# Mutations in an antibody Fv modelled against a GYD family protein

The target is a GYD family protein with the sequence: MPHYVALLNWTEQGIRSVKETVKRAENAKAMARKLGGKLDVWYTMGKHDIVSIIEMPSDEAYNKFAVWLGSQGNVRTTTLKAWPQEEMSKIIDGLP

Starting Fv, with heavy (HC) and light (LC) chains each numbered sequentially: VH: EVQLQQSGAELVKAGASVKLSCPASGLSFTDDEIHWVKQRPEQGLEWIGRIKPKNGDTKFDPKFQGKATITADTSSNTAYLQLSSLTSEDTAVYYCARVDDALNVYWGQGTTLTVSS VL: DIQMTQSSSSFSVSLGDRVTITCKATEDVQGMVAWYQQKPGSAPRLLISGALILETGVPSRFSGSGSGKDYTLSITSLQTEDVATYYCQQYNGDVRTFGGGTKLEIK

In silico complex, binder last:
């Protein structure tokens, strides 16, 4: 199953209503499951406000999730497609 | 399409109580919820409440506090709606719906309750 | 409790119309809005979850939009089988609430 790392920053709206963030995260986890995936949420200190590890059945499903999340107006997303170590090992084994 | 088989129509006298059933397999093994919805003749949908059968946790719309009781029996995989002190305002179709943790919804066919004087 | 208001109780419509049904919440419901279709004598059918996500088997002429307190169901090119009553429901909290419903009637 494809993996993604989402680097999230609160919008002005998102930070002004930050007391809702845990509830927003639970809603997001439910929506990820609706789209066939799984969402893990970490609140971070530094350049980004939230880092999420996301599994989705396809890039299309991930993009639906990301668009839905952005549509709420509380975060902006930078996406990194990611490979667990075991999957990266298979890629390395395929090198000439 | 109907996915849950609710109990059959009920005719009950005013002042009595009634217990409606909603069989749903697998209630003890999931975080799924069973919800109950009322629809009076030619009226809109009213959410009554829900139960989490795994731990028995319930929530109700305040309008139904004291009127409605929701229970679940995980050994028989059946949820129940009990309505007390019936009046003509309780004449309605009562739907159950199973809601899974991915927010999929599986509706029953509805049970018609008629309250006679 | 969060109340959901559908601004119109009914619309007179013609086949092929674009139909827009609106629903307003009394507080922010974070996109946790479902849209249901109900035909007489039948249980409601879930069309849209999360305000935007079309359920499997629902025709692509249906779409949902909105955020915060304001949500919309749209039907492009109305078909005969789309004549029904439509309800929004918020599920942001443990207490869910339906809108009053909007009935589509053929002109």
């Amino acid at each position: 199953m494809p993996h993604y790392v989402a680097l999230l920053n609160w919008t002005e709206q998102g930070i002004r209503s930050v007391k809702e963030t845990v509830k927003r995260a639970e809603n997001a986890k439910a929506m990820a499951r609706k789209l066939g995936g799984k969402l893990d949420v970490w609140y971070t200190m530094g350049k980004h406000d939230i880092v999420s590890i996301i599994e989705m059945p396809s890039d299309e499903a991930y993009n639906k999730f990301a668009v839905w999340l952005g549509s709420q107006g509380n975060v902006r997303t930078t996406t990194l497609k990611a490979w667990p170590q075991e999957e990266m090992s298979k890629i390395i084994d395929g090198l000439p | 399409e109907v996915q849950l088989q609710q109990s059959g129509a009920e005719l009950v006298k005013a002042g009595a109580s009634v217990k409606l059933s909603c069989p749903a397999s697998g209630l003890s093994f999931t975080d799924d919820e069973i919800h109950w919805v009322k629809q009076r003749p030619e009226q809109g949908l009213e959410w009554i409440g829900r139960i989490k059968p795994k731990n028995g946790d319930t929530k109700f719309d305040p309008k139904f506090q004291g009127k409605a009781t929701i229970t679940a029996d995980t050994s028989s995989n059946t949820a129940y709606l009990q309505l007390s002190s019936l009046t003509s305002e309780d004449t309605a179709v009562y739907y159950c719906a199973r809601v899974d943790d991915a927010l999929n919804v599986y509706w029953g066919q509805g049970t018609t309750l008629t309250v006679s004087s | 409790d969060i109340q959901m208001t559908q601004s119109s109780s009914s619309f007179s419509v013609s086949l092929g119309d674009r139909v827009t049904i609106t629903c307003k919440a009394t507080e922010d419901v974070q996109g946790m809005v479902a849209w249901y279709q109900q035909k007489p004598g039948s249980a409601p059918r879930l069309l849209i979850s999360g305000a935007l996500i079309l359920e499997t088997g629902v025709p692509s002429r249906f779409s949902g939009s909105g955020s915060g307190k304001d949500y919309t169901l749209s039907i492009t090119s109305l078909q005969t089988e789309d004549v029904a009553t439509y309800y929004c429901q918020q599920y942001n909290g443990d207490v869910r609430t339906f809108g009053g419903g909007t009935k589509l009637e053929i002109k």

All structures and effects on binding are computed rather than measured, and they may not hold in an experiment.

## HC p.Ala102Gln

HC Ala102 in CDR-H3 rests against target Arg33. Its replacement with glutamine is predicted to be neutral, so the starting Fv remains the working design.

Glutamine keeps that contact and adds a backbone hydrogen bond to target Lys34, while LC Gln30 and LC Ser67 reach target Glu20 and Gln72, respectively. However, HC Leu103 leaves target Ala30, and HC Asn104 loses its hydrogen bond to target Lys34. These changes may cancel out.

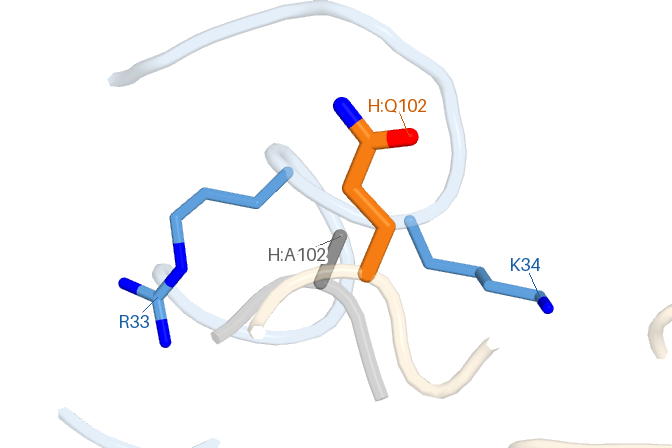
HC p.Ala102Gln beside target Arg33 and Lys34, with the old side chain in gray, the new one in orange and target residues in blue. Dashes in these pictures mark polar contacts in a single prediction; the description keeps to bonds found in a majority of the models.

## HC p.Ser28Asp

This candidate places a negative charge at HC Ser28, a CDR-H1 residue with no persistent target contact. Predicted affinity is essentially unchanged, and serine stays. Aspartate also fails to engage the target, probably because it lies too far away.

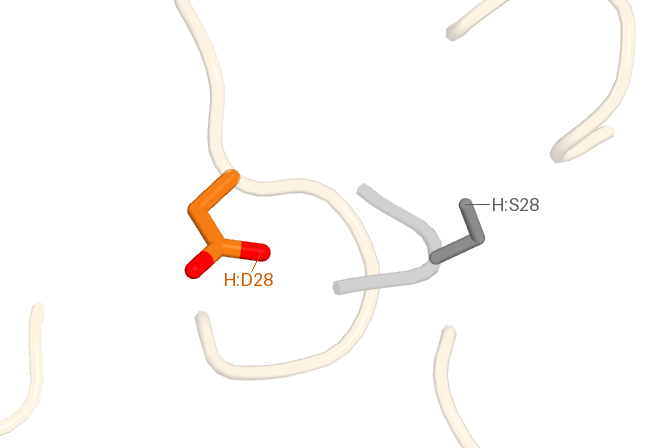
HC p.Ser28Asp, with the old binder superposed on the new pose and no target residue near enough to show.

## HC p.Ile34Met

HC Ile34 in CDR-H1, which makes no lasting contact with the target, becomes the unbranched, more flexible methionine. The result is a predicted gain, and the mutation enters the working design. Methionine forms no stable target contact either, so the contacts do not explain the gain.

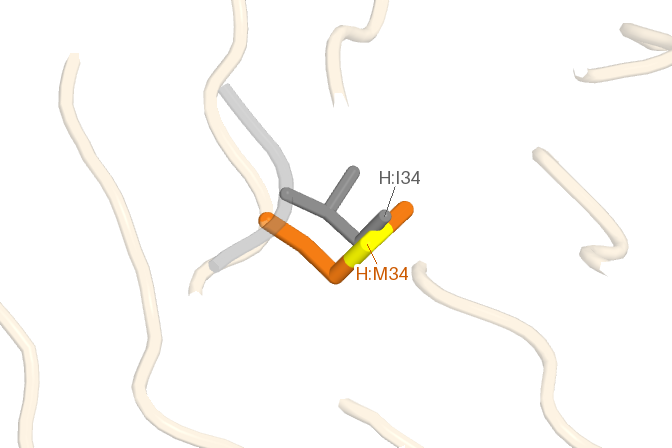
HC p.Ile34Met, with no target residue close enough to draw.

## HC p.Asp101Glu

In the working design, HC Asp101 in CDR-H3 lies against target Arg33, forming a salt bridge and a backbone hydrogen bond with it. Lengthening it to glutamate is predicted to diminish binding, and the candidate is dropped.

Only the backbone hydrogen bond survives. Because the charge is conserved, the likely cause is geometry: the extra methylene may carry the carboxylate out of position to pair with the arginine.

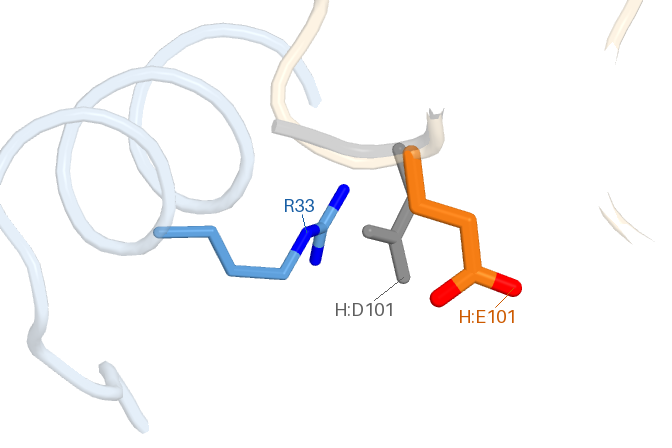
HC p.Asp101Glu next to target Arg33.

## HC p.Asp101Tyr, HC p.Asn104Lys and LC p.Glu55Asp

Tyrosine replaces HC Asp101, the salt-bridge partner of target Arg33. Lysine replaces HC Asn104 in CDR-H3, which hydrogen-bonds to target Lys34, and aspartate replaces LC Glu55 in CDR-L2, which forms a salt bridge with that same lysine. Predicted affinity decreases, and the combination is set aside.

HC Tyr101 retains the packing and backbone hydrogen bond but cannot form the salt bridge, and HC Lys104 disengages from the target. LC Asp55 still pairs with target Lys34. Packing grows around target Met31 and Lys34, while contacts from LC Ile53 to target Leu35 and from LC Asn92 to target Asn27 disappear. Removing an acid and adding a base beside positive target residues is plausibly costly, although this candidate cannot separate the effects.

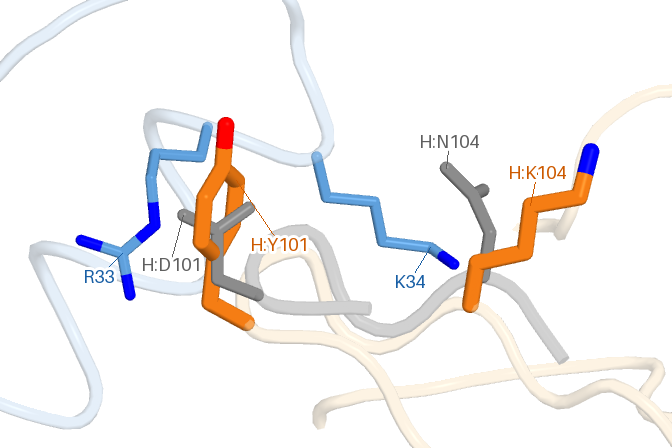
HC p.Asp101Tyr and HC p.Asn104Lys with target Arg33 and Lys34.

## HC p.Asp101Glu, LC p.Gly93Thr and LC p.Arg96Tyr

Glutamate again replaces HC Asp101 opposite target Arg33, now alongside two CDR-L3 mutations. LC Gly93, which grazes target Lys23, becomes threonine, and LC Arg96, which has no regular target partner, becomes tyrosine. A large predicted loss follows, and the working design is unchanged.

HC Glu101 again keeps only its backbone hydrogen bond, and neither new LC residue settles against the target. HC Leu103 gains a backbone hydrogen bond to target Lys34. The loss exceeds that of HC p.Asp101Glu alone, suggesting an added cost from one or both LC mutations, for which the contacts offer no clear cause.

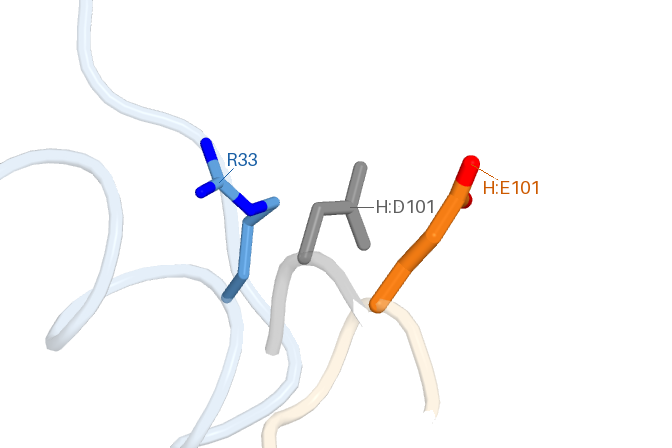
HC p.Asp101Glu and target Arg33 in this candidate.

## LC p.Asn92Leu

LC Asn92 in CDR-L3 makes a hydrogen bond to target Asn27 and a backbone hydrogen bond to target Lys23. Leucine, similar in size but nonpolar, leaves predicted binding about level and is not adopted.

Packing against target Lys23 replaces those bonds. Elsewhere, HC Ala102 gains a backbone hydrogen bond to target Lys34, and LC Ile53 trades target Leu35 for Lys64 and Trp68. The new contacts may roughly compensate for the lost ones.

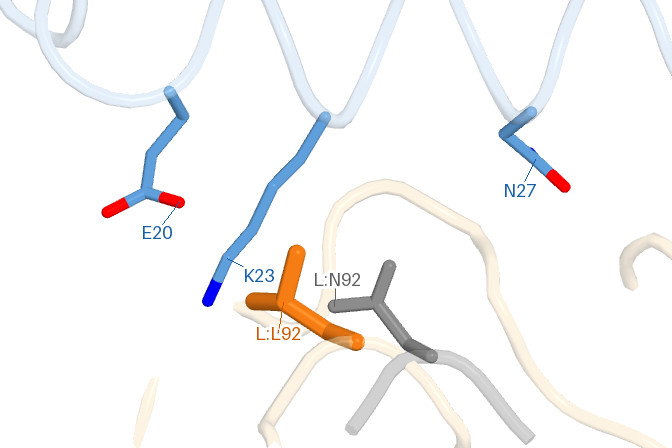
LC p.Asn92Leu among target Glu20, Lys23 and Asn27.

## LC p.Glu55Asp

LC Glu55, the salt-bridge partner of target Lys34, is now shortened to aspartate with no accompanying mutation. This is predicted to boost binding, and it joins HC p.Ile34Met in the working design.

The salt bridge persists. HC Leu103 gains packing against target Met31 and Lys34, and the framework residue LC Ser49 also meets that lysine. LC Ile53 loses target Leu35, and LC Asn92 loses its bond to target Asn27. The shorter acid may let this stretch of helix sit closer to the binder. The result also suggests that the earlier loss with this mutation arose from its HC companions.

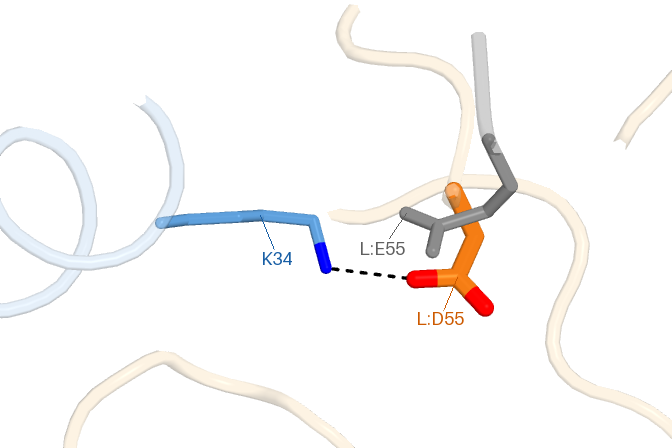
LC p.Glu55Asp facing target Lys34.

## LC p.Leu52Pro

LC Leu52 in CDR-L2 leans on target Trp68. Proline at this position is predicted to be strongly deleterious, so leucine is retained.

Proline still contacts the tryptophan, but neighbouring LC Ile53 separates from target Lys34. That modest change hardly accounts for so large an effect. Proline restricts the backbone and lacks an amide hydrogen, so it may strain the loop.

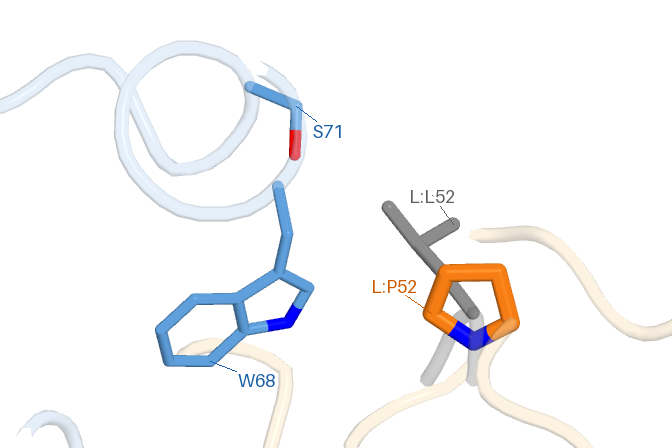
LC p.Leu52Pro with target Trp68 and Ser71.

## HC p.Leu103Gln

HC Leu103 in CDR-H3 nestles against target Ala30, Met31 and Lys34. With polar glutamine in its place, predicted affinity decreases sharply, and the candidate is discarded.

Glutamine only brushes target Lys34. LC Ser49 and LC Ile53 lose that lysine, and LC Ile53 also leaves target Trp68, although the earlier LC contacts with target Leu35 and Asn27 return. The alanine, methionine and hydrocarbon stem of the lysine form a nonpolar patch, which an amide probably covers much less well than leucine.

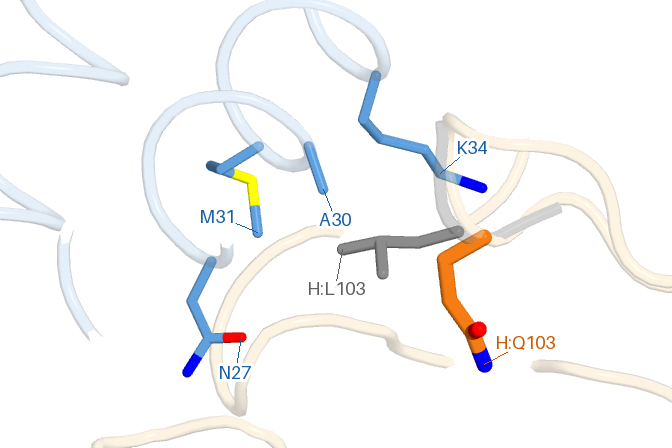
HC p.Leu103Gln with target Asn27, Ala30, Met31 and Lys34.

## LC p.Gly31Leu, LC p.Ile53Pro and LC p.Tyr91Arg

LC Gly31 in CDR-L1, in marginal contact with target Gln72, becomes leucine. LC Ile53 in CDR-L2, which spans target Met31, Lys34, Lys64 and Trp68, becomes proline. LC Tyr91 in CDR-L3, without a stable target contact, becomes arginine. Together the mutations are predicted to be neutral, and none is carried forward.

LC Pro53 keeps only target Met31, and target Lys34 loses its packing with HC Leu103 and LC Ser49. In exchange, LC Leu31 reaches target Trp68 and Ser71, and LC Gln30 hydrogen-bonds to target Gln72 and Asn74. LC Arg91 finds no lasting target partner. Gains at CDR-L1 may offset the losses elsewhere, but the individual effects are unresolved.

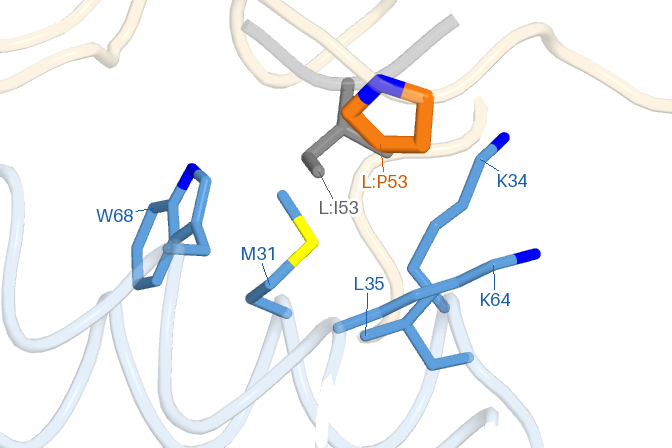
LC p.Ile53Pro with target Met31, Lys34, Leu35, Lys64 and Trp68.

## LC p.Leu52Thr, LC p.Ile53Asp and LC p.Leu54Asp

Threonine and two aspartates replace consecutive CDR-L2 residues. LC Leu52 contacts target Trp68, LC Ile53 contacts target Met31, Lys34, Lys64 and Trp68, and LC Leu54 lightly touches target Lys34. The predicted loss is large, and the working design keeps its loop.

The candidate cannot be placed reliably on the target, so its contacts are unknown. One plausible explanation is that polar and charged groups are costly to bury against methionine and tryptophan, even with lysines nearby. No single mutation can be blamed.

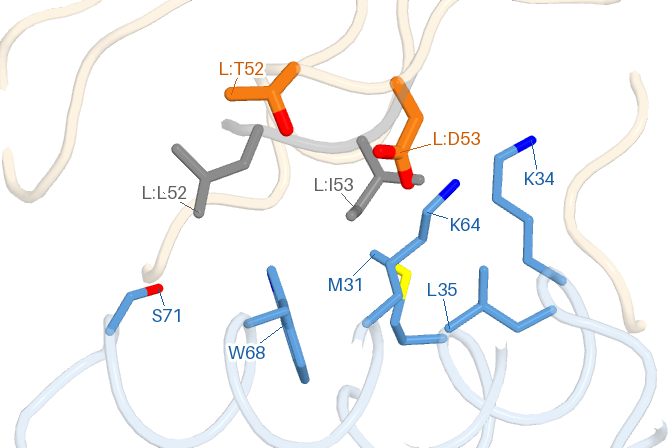
LC p.Ile53Asp and LC p.Leu52Thr with target Met31, Lys34, Leu35, Lys64, Trp68 and Ser71.

## HC p.Ser28Pro

HC Ser28, still outside the interface in CDR-H1, becomes proline. Predicted affinity holds roughly steady, and the mutation is not kept. Like aspartate, proline makes no consistent target contact, suggesting that this position has little influence.

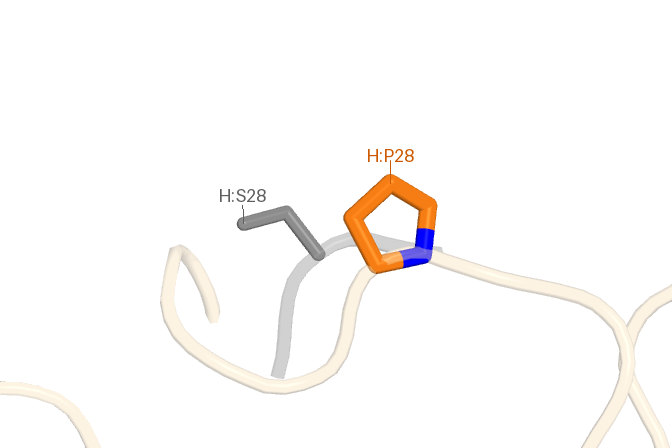
HC p.Ser28Pro, with no target residue within drawing range.

## HC p.Val99Glu, LC p.Asn92Tyr and LC p.Arg96Tyr

HC Val99 in CDR-H3 becomes glutamate, while LC Asn92 and LC Arg96 in CDR-L3 become tyrosines. Of the old residues, only LC Asn92 consistently engages the target, through a backbone hydrogen bond to target Lys23. The combination is predicted to be beneficial, and all three mutations pass into the working design.

LC Tyr92 preserves that bond, lies against target Glu20 and Lys23, and hydrogen-bonds to the glutamate. Packing against target Lys34 shifts from HC Leu103 to HC Ala102. Tyrosine offers both a broad ring and a hydroxyl, which may suit this site better than leucine does. HC Glu99 and LC Tyr96 have no stable target contacts but could act indirectly, so the gain belongs to the set.

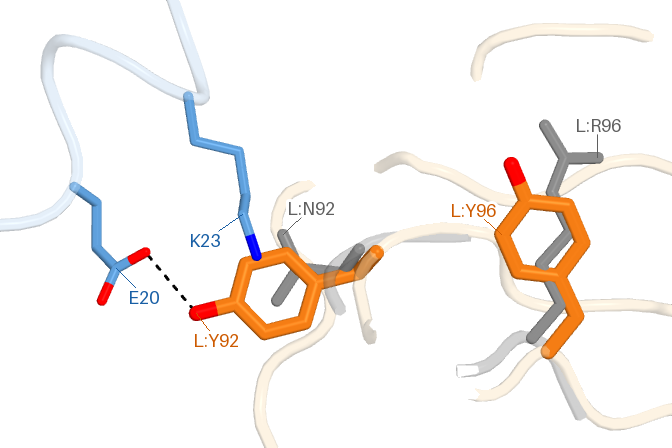
LC p.Asn92Tyr and LC p.Arg96Tyr with target Glu20 and Lys23.

## HC p.Met34Ile

HC Met34, which has no sustained target contact, reverts to the original isoleucine. The reversion is predicted to be neutral, and methionine stays. Isoleucine likewise remains off the interface. The earlier advantage of methionine is not evident here, so it may depend on the surrounding sequence or be less robust than it first appears.

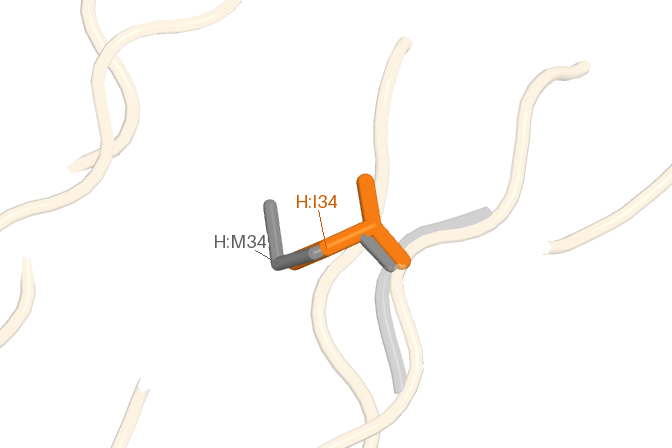
HC p.Met34Ile, with no target residue near enough to appear.

## The resulting design

The best design overall carries HC p.Ile34Met, HC p.Val99Glu, LC p.Glu55Asp, LC p.Asn92Tyr and LC p.Arg96Tyr. It shows a large predicted gain over the starting Fv, and its interface is modelled with confidence.

Its sequence is: VH: EVQLQQSGAELVKAGASVKLSCPASGLSFTDDEMHWVKQRPEQGLEWIGRIKPKNGDTKFDPKFQGKATITADTSSNTAYLQLSSLTSEDTAVYYCAREDDALNVYWGQGTTLTVSS VL: DIQMTQSSSSFSVSLGDRVTITCKATEDVQGMVAWYQQKPGSAPRLLISGALILDTGVPSRFSGSGSGKDYTLSITSLQTEDVATYYCQQYYGDVYTFGGGTKLEIK

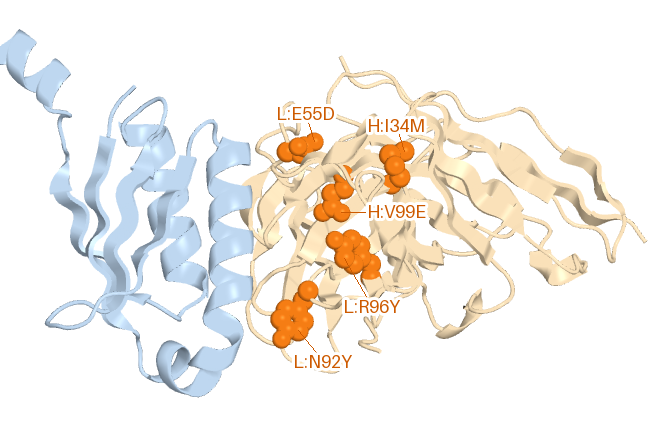
The whole final complex, with the target in pale blue, the binder in pale orange and side chains that differ from the start as orange spheres.

## What the predictions favor

The predictions favor short acids opposite the target's basic helical residues: HC Asp101 at target Arg33 and LC Asp55 at target Lys34. Aspartate outperforms glutamate at both positions, and HC Asn104 supplies an uncharged hydrogen-bond partner for the lysine.

Beside these pairs, they favor nonpolar side chains. HC Leu103 covers target Ala30 and Met31, while LC Leu52 and LC Ile53 meet target Trp68, with the isoleucine also reaching target Met31, Lys34 and Lys64. Near target Glu20 and Lys23, LC Tyr92 combines packing with hydrogen bonding, although its predicted benefit is seen only together with HC Glu99 and LC Tyr96.

The changes to avoid are lengthening HC Asp101, placing glutamine at HC position 103 and placing proline at LC position 52. Combined mutations also argue against more positive charge opposite target Arg33 and Lys34, and against a polar, acidic stretch at LC positions 52 to 54.